Scientist: How does a nanobody grip a largely helical surface where greasy side chains lie among amides and charges? It has to cover the first kind while giving the others partners to replace their water. The target is an N-acetyltransferase from Reyranella.

Target sequence: MIRPPHPHEIDLLPQIENMADLRYRKVGLQCVLDMPPHSIASLEEGWRNSRLLVAVSPLGHPVGFALMKLPGNTAWLDQLSVLDRWQGHGYGSALIDRTGEAARALGYDWLHLSTYRNVPWNAPFYARRGFKELPRGDWPHAFRLQFMQENSHGHPPWRRTIMRRLLSGDR

Starting nanobody: EVQLVESGGGLVQPGGSLTLSCAASGFTVSTSVPAWYRQAPGKKRELVAFINPEDYTYYMDSVKGRFTISRDNAKNSVYLQMNSLRAEDTAVYYCAALIQEEFFFSWGQGTLVTVSS

Backbone model:
């Protein structure tokens, strides 16, 4: 089930993000493991503005979440985390689809993200869900600035890219 | 049955120190993400610190440099060393864990820390 979090669930999400990121060790991306998860303040801001969704297990526990942000009046899937044991159950895809529906309801035509190019649960995963890489030569200046800011915390920018998906449906 | 039992709370003067302990049973601390939360009267619950299976530690901004989370895998226990305590640290402190095998949160009953002159 995908829904907004209850208020008491929001302060559980940093541990979920950190646990979901443990997989990056096996692909040599220790820098991801060394980064702090999203702050409670950032997650609460997303929640208050209807931009935070949780995936809930059959037992009623949050097992994943998605956070949308609107930098420069563009829609971005800022974080997608699903606990490793719950991967392959459709939660990641459902979180993406529901985030895309929210972005479309706000009038956006595209959902953007930045991700690692050669990590199986990153760019290849998003490509199977209709995202396409935006070649670096086509990046607006604002996207380059945002990408540099996101990577200033130690992410290797040569391994990362921007992808986007056209949001279709009722017009 | 999963249980988390906190101890070590009490009354302490500002600038003092206190060590909280959390004894865990029914799951293995070393494969979970134990955390400390706190709730002061009239305030919402706050995530204070957590430690993951690879020893990454997270701290809320107001406690960085003053608090240290640790675990003892042999005793299946989690600790919060609190130094340079301030009045605003007064709260009930809860041990919690995200248990990897079952992927749910389990909570202790809480231990009261009062920081006052």

Colleague: Every structure and every effect on binding here is computed, not measured. Residues are numbered sequentially along each chain, without an antibody scheme.

Scientist: Take the binder's Phe50 to Arg, in CDR2. Is that variant a stronger binder?

Colleague: No, it's predicted to be far weaker. Phe50 lies against the target's Pro14, Gln15, Asn18 and Pro37, and with arginine no reliable binding arrangement emerges. Presumably a flexible, charged chain cannot replace a ring that fits against those prolines. The starting design remains our baseline, the best so far, on which each mutation is made.

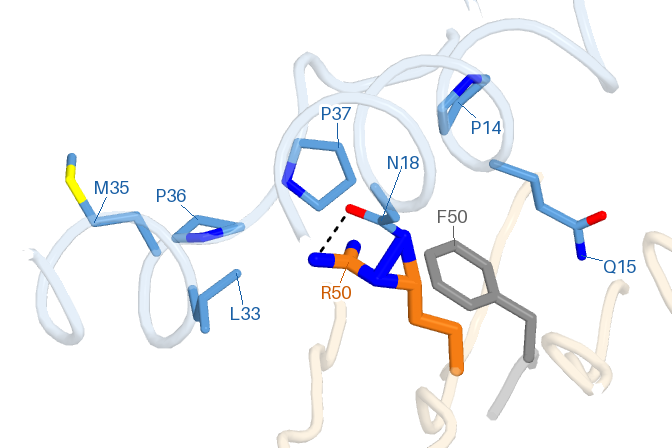
Phe50 to Arg near the target's Pro14, Gln15, Asn18 and Pro37, with the old side chain gray, the new one orange and target residues blue. Throughout, dashed lines are the polar contacts of just the one model drawn; some don't hold up in repeat predictions, and the text doesn't count them.

Scientist: Compared with the baseline, does Phe104 to Val, in CDR3, improve binding?

Colleague: Yes, predicted binding improves greatly. Both side chains rest on the target's His61, and the binder's Tyr56 gains contact with the target's Pro36. The smaller valine may let the loop settle more comfortably, though the contacts hardly explain so large a gain. Val104 joins the baseline.

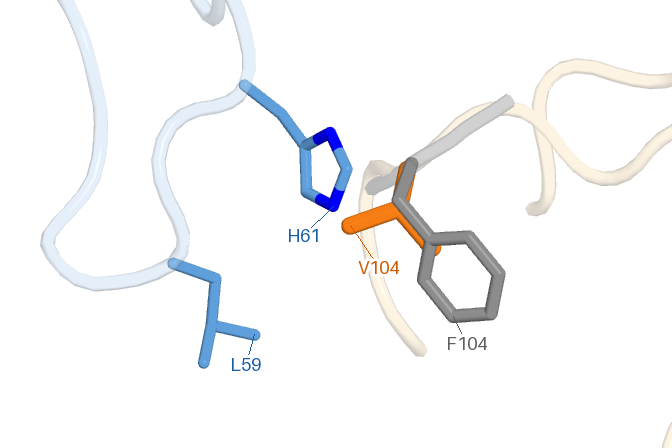
Phe104 to Val beside the target's Leu59 and His61.

Scientist: Does the Leu98 to Tyr variant, also in CDR3, bind more tightly than this new baseline?

Colleague: No, modelled binding is weaker. Leucine nestles among the target's Gln15, Ile16, Met19 and Leu83, while tyrosine keeps only Met19 and Leu83. The binder's Glu101 also loses its backbone hydrogen bond to the target's Arg85, and its Phe103 leaves Leu83. The long, flat ring probably fits this patch less well than a branched chain. Leu98 stays.

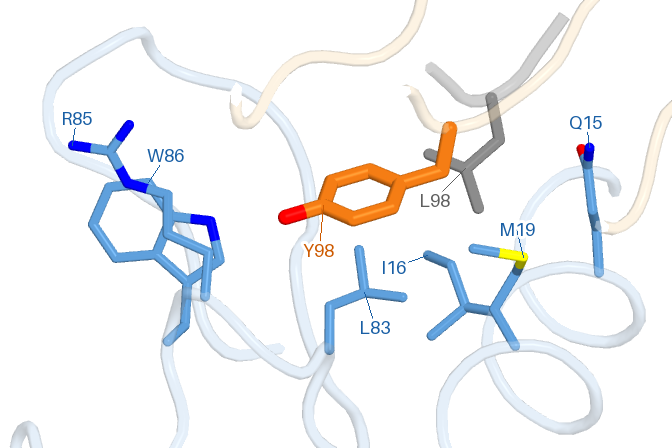
Leu98 to Tyr among the target's Gln15, Ile16, Met19, Leu83 and Arg85.

Scientist: Is binding lower or higher after Phe103 to Ser, in the same loop?

Colleague: Higher, by prediction. Phenylalanine touches the target's Met19, Leu83, Arg85 and Trp86, and serine retains just Leu83 and Arg85. The binder's Tyr37 gains contact with the target's Leu12, while the Glu101 backbone bond to Arg85 is lost. These contacts don't readily explain the gain, though a small polar residue may ease crowding. Ser103 is carried forward.

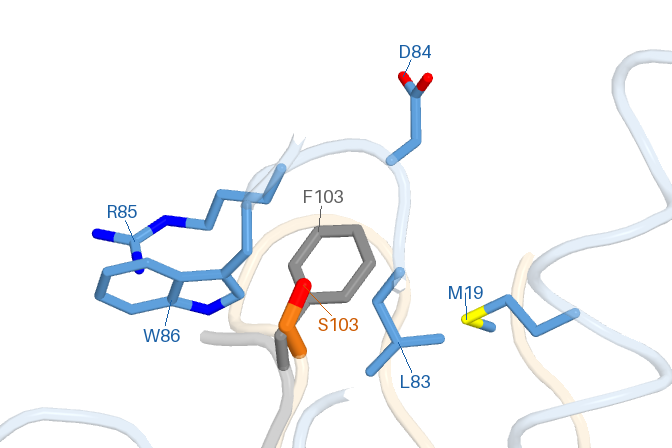
Phe103 to Ser near the target's Met19, Leu83, Arg85 and Trp86.

Scientist: Should I expect Leu98 to Asn to boost binding?

Colleague: No, expect a steep decline. Leucine covers the target's Gln15, Ile16, Met19 and Leu83, whereas the asparagine variant cannot be placed with confidence. Asparagine is about leucine's size but polar, so together with the tyrosine trial this suggests that both shape and greasiness matter here. The baseline keeps leucine.

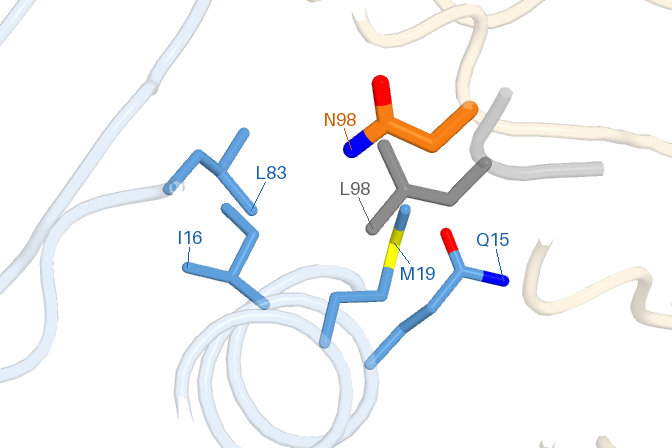
Leu98 to Asn with the target's Gln15, Ile16, Met19 and Leu83.

Scientist: In CDR1, is the Ser32 to Ala variant a stronger binder?

Colleague: No, it's predicted to bind about as well. Either residue only grazes the target's Met19, so the hydroxyl seems to contribute little. In the binder's framework, Tyr37 gains packing against the target's Gln15 and Leu47 loses it against Ile40. Ser32 stays.

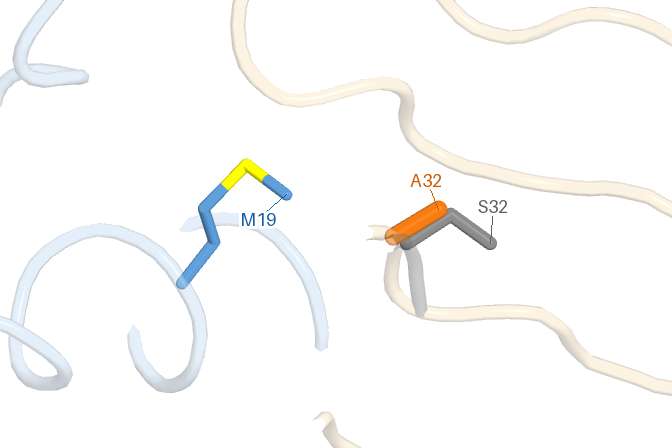
Ser32 to Ala beside the target's Met19.

Scientist: Next door, does Thr31 to Ile improve on the baseline?

Colleague: No, computed binding is on a par. Threonine has no consistent contact with the target, and isoleucine merely brushes its Met19. The added hydrophobic surface apparently finds little to cover, and the mutation is not kept.

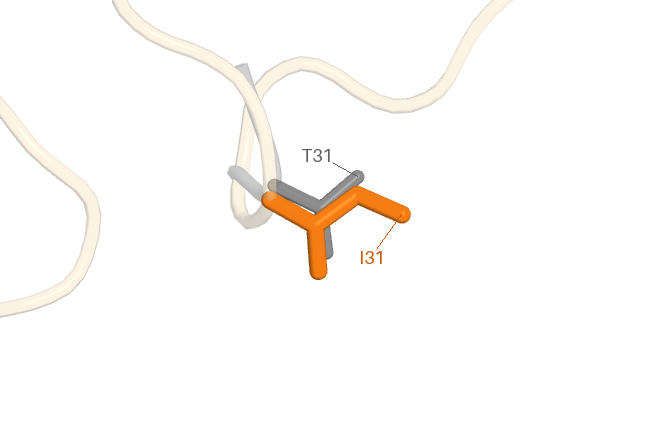
Thr31 to Ile, with no target residue near enough to draw.

Scientist: Does the Val33 to Asn variant, still in CDR1, bind more tightly than the baseline?

Colleague: Yes, it's predicted to bind more tightly. Valine makes a backbone hydrogen bond to the target's Gln15 and sits against Gln15 and Met19. Asparagine preserves all that and adds side-chain hydrogen bonds to Gln15 and Asn18. An amide can both donate and accept, which likely suits these target amides. The binder's Pro53 and Glu54 also gain contact with the target's Met19 and Leu22, respectively. Asn33 enters the baseline.

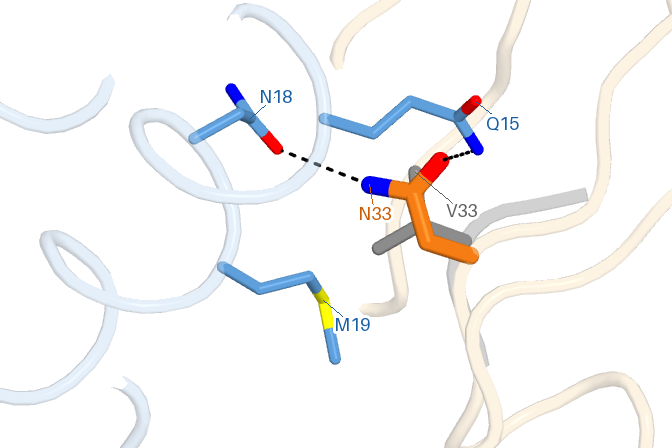
Val33 to Asn with the target's Gln15, Asn18 and Met19.

Scientist: Is binding lower or higher if we then take Asn33 to Phe?

Colleague: Much lower, in the prediction. The ring keeps the backbone bond to the target's Gln15 and spreads over Gln15, Asn18, Met19 and Leu22, but asparagine's side-chain hydrogen bonds disappear. So do the bonds from the binder's Tyr37 to Gln15 and Asn52 to Asn18, and Phe50 comes off the target's Pro14. New contacts from the binder's Pro34 and Glu54 don't compensate. Bulk here appears to disrupt a polar network, and Asn33 stays.

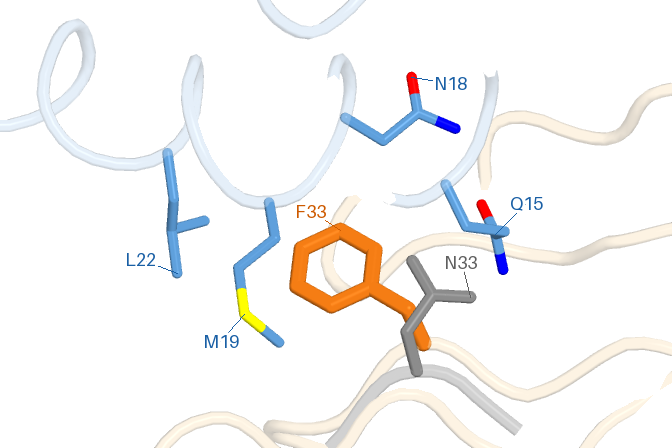
Asn33 to Phe with the target's Gln15, Asn18, Met19 and Leu22.

Scientist: Should I expect a boost from Glu102 to Thr, in CDR3?

Colleague: No, expect no change. Glutamate only skims the target's Arg85, and threonine skims Arg85 and Trp86. Despite the opposite charges, there is no salt bridge to lose, which may be why the acid is dispensable. The baseline is unchanged.

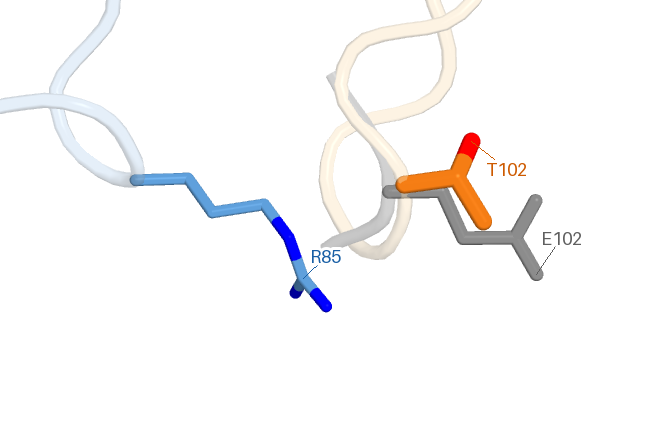
Glu102 to Thr near the target's Arg85.

Scientist: Is the Ala35 to His variant, at the end of CDR1, a stronger binder?

Colleague: No, it's modelled as a far weaker one. Alanine makes only glancing contact with the target's Gln15, and histidine yields no trustworthy complex. A likely reading is that there is room for a methyl group but not a ring, so light contact need not mean free space. Ala35 is retained.

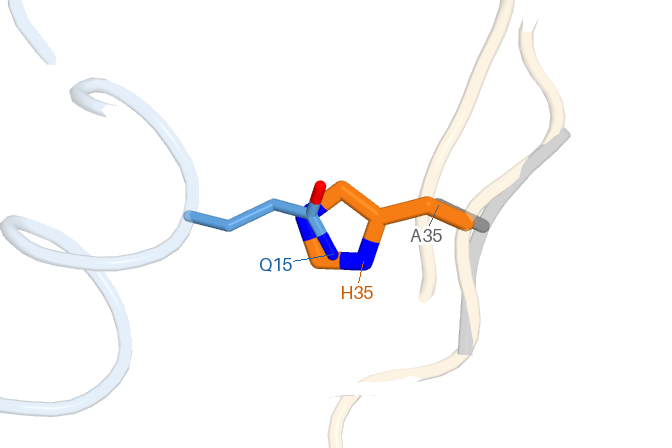
Ala35 to His, laid onto the earlier design's pose, beside the target's Gln15.

Scientist: Against the baseline, does Phe50 to Trp improve binding?

Colleague: No, predicted binding declines sharply. Tryptophan meets the same target residues as phenylalanine: Pro14, Gln15, Asn18 and Pro37. But the binder's Asn33 loses its hydrogen bond to Asn18, and its Leu47 and Tyr56 lose the target's Pro14 and Met35, respectively. The larger ring may wedge its neighbors away. With the arginine trial, this points to a space closely matched to phenylalanine, which stays.

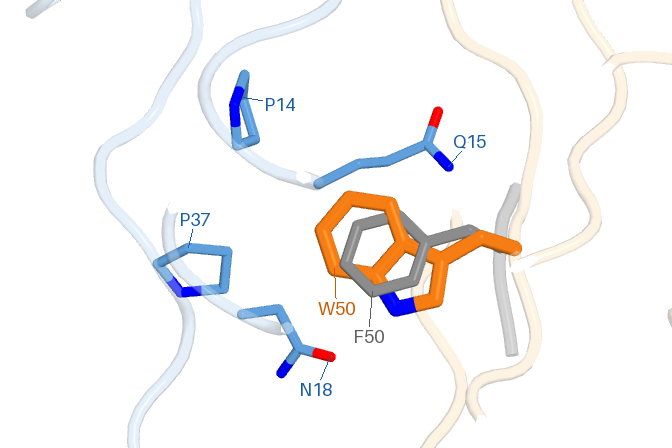
Phe50 to Trp against the target's Pro14, Gln15, Asn18 and Pro37.

Scientist: Does the Thr31 to Pro variant bind more tightly than the baseline?

Colleague: No, computed binding is essentially unchanged. In this baseline threonine just reaches the target's Met19, as does proline, and the binder's Glu54 slips off the target's Leu22. As with isoleucine, this CDR1 position seems too peripheral to matter much. Thr31 remains.

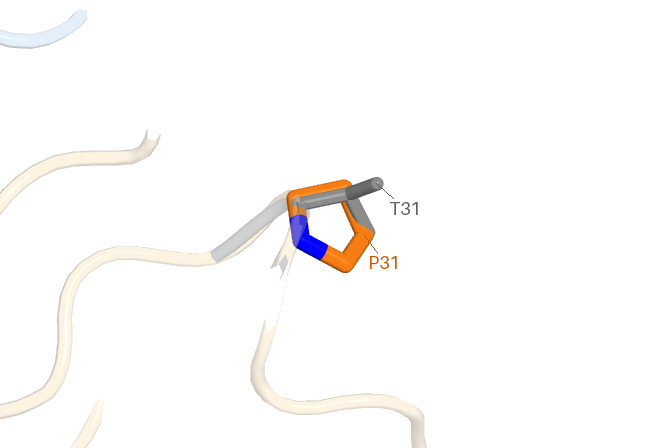
Thr31 to Pro, with no target residue close enough to show.

Scientist: Is binding lower or higher after Tyr58 to Asp, in CDR2?

Colleague: Far lower, as modelled. Tyrosine only brushes the target's Ile40, and aspartate its Pro36 and Pro37. Farther off, the binder's Asn33 loses its backbone and side-chain bonds to the target's Gln15, and Tyr37 leaves the target's Leu12, although Ser103 gains a hydrogen bond to the target's Trp86. Perhaps the ring helps position the binder, or a charge is unwelcome beside those prolines. Tyr58 stays.

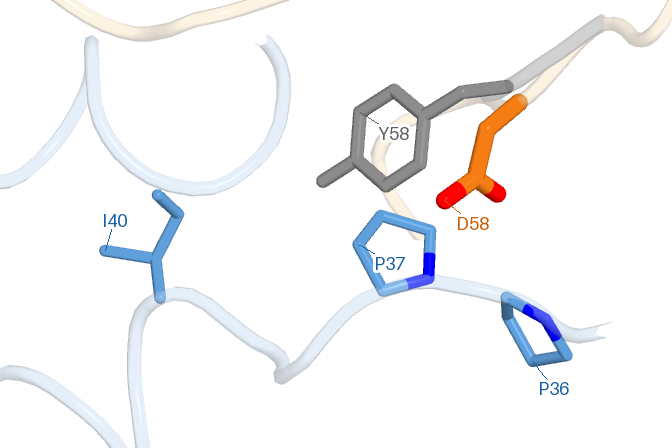
Tyr58 to Asp near the target's Pro36, Pro37 and Ile40.

Scientist: Should I expect Glu54 to Tyr, in the same loop, to boost binding?

Colleague: No, expect about the same. Both lie against the target's Leu22 and Arg25, but tyrosine gives up the salt bridge to Arg25. That bridge may be worth little in water, or ring packing may offset its loss. The baseline keeps Glu54.

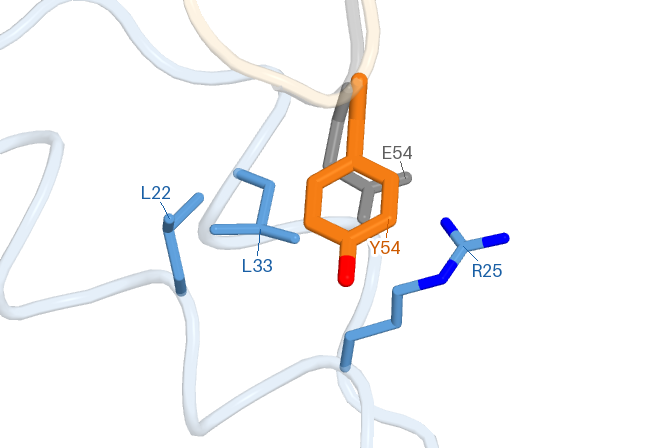
Glu54 to Tyr with the target's Leu22, Arg25 and Leu33.

Scientist: Is the Gln100 to Leu variant, in CDR3, a stronger binder?

Colleague: No, it's predicted to bind about equally well. Each side chain leans on the target's Met19, while the binder's Leu47 and Ser103 lose contact with the target's Ile40 and Arg85, respectively. A greasier partner for methionine evidently brings no net benefit here, so Gln100 remains.

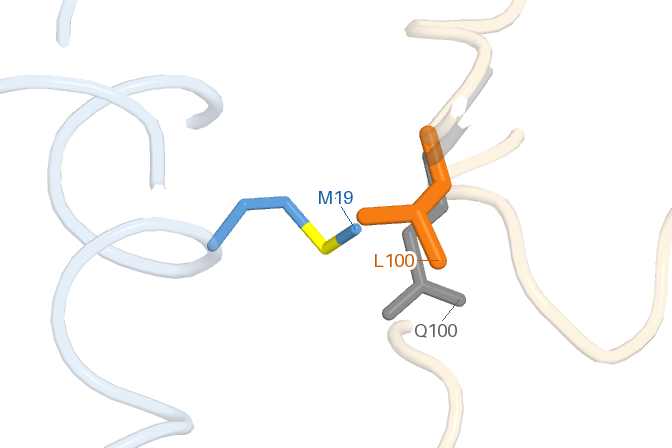
Gln100 to Leu beside the target's Met19.

Scientist: Which design comes out best overall?

Colleague: The one combining Phe104 to Val, Phe103 to Ser and Val33 to Asn. It is predicted to bind far better than the start, with a confidently modelled interface.

Its sequence: EVQLVESGGGLVQPGGSLTLSCAASGFTVSTSNPAWYRQAPGKKRELVAFINPEDYTYYMDSVKGRFTISRDNAKNSVYLQMNSLRAEDTAVYYCAALIQEESVFSWGQGTLVTVSS

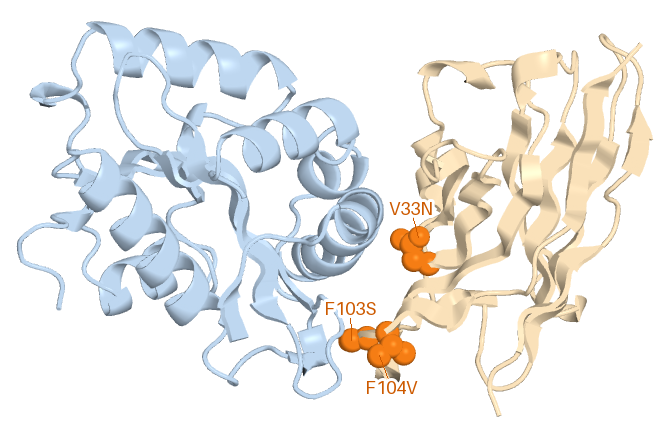
The whole final complex, with the target pale blue, the binder pale orange and side chains that differ from the start as orange spheres.

Scientist: So what does this target want from a binder?

Colleague: The predictions favor hydrogen bonds to the target's Gln15 and Asn18, supplied by the binder's Asn33, Tyr37 and Asn52, surrounded by closely fitted hydrophobic groups. Those include a phenyl ring at position 50 for the target's Pro14 and Pro37, and leucine at 98 for its Ile16, Met19 and Leu83. The binder's Phe105 and Trp107 cover the target's Leu12, and its Lys44 and Arg45 pair with the target's Glu44 and Asp11, though no trial tests these.

They also favor smaller residues over phenylalanine at binder positions 103 and 104, and keeping Ala35 and Tyr58 despite their light contact. Positions 31, 32, 54, 100 and 102 tolerate the mutations tried without gain. The changes to avoid, by these predictions, are a bulky ring at 33 or 35, a larger or charged residue at 50, a polar or aromatic one at 98, and an acid at 58.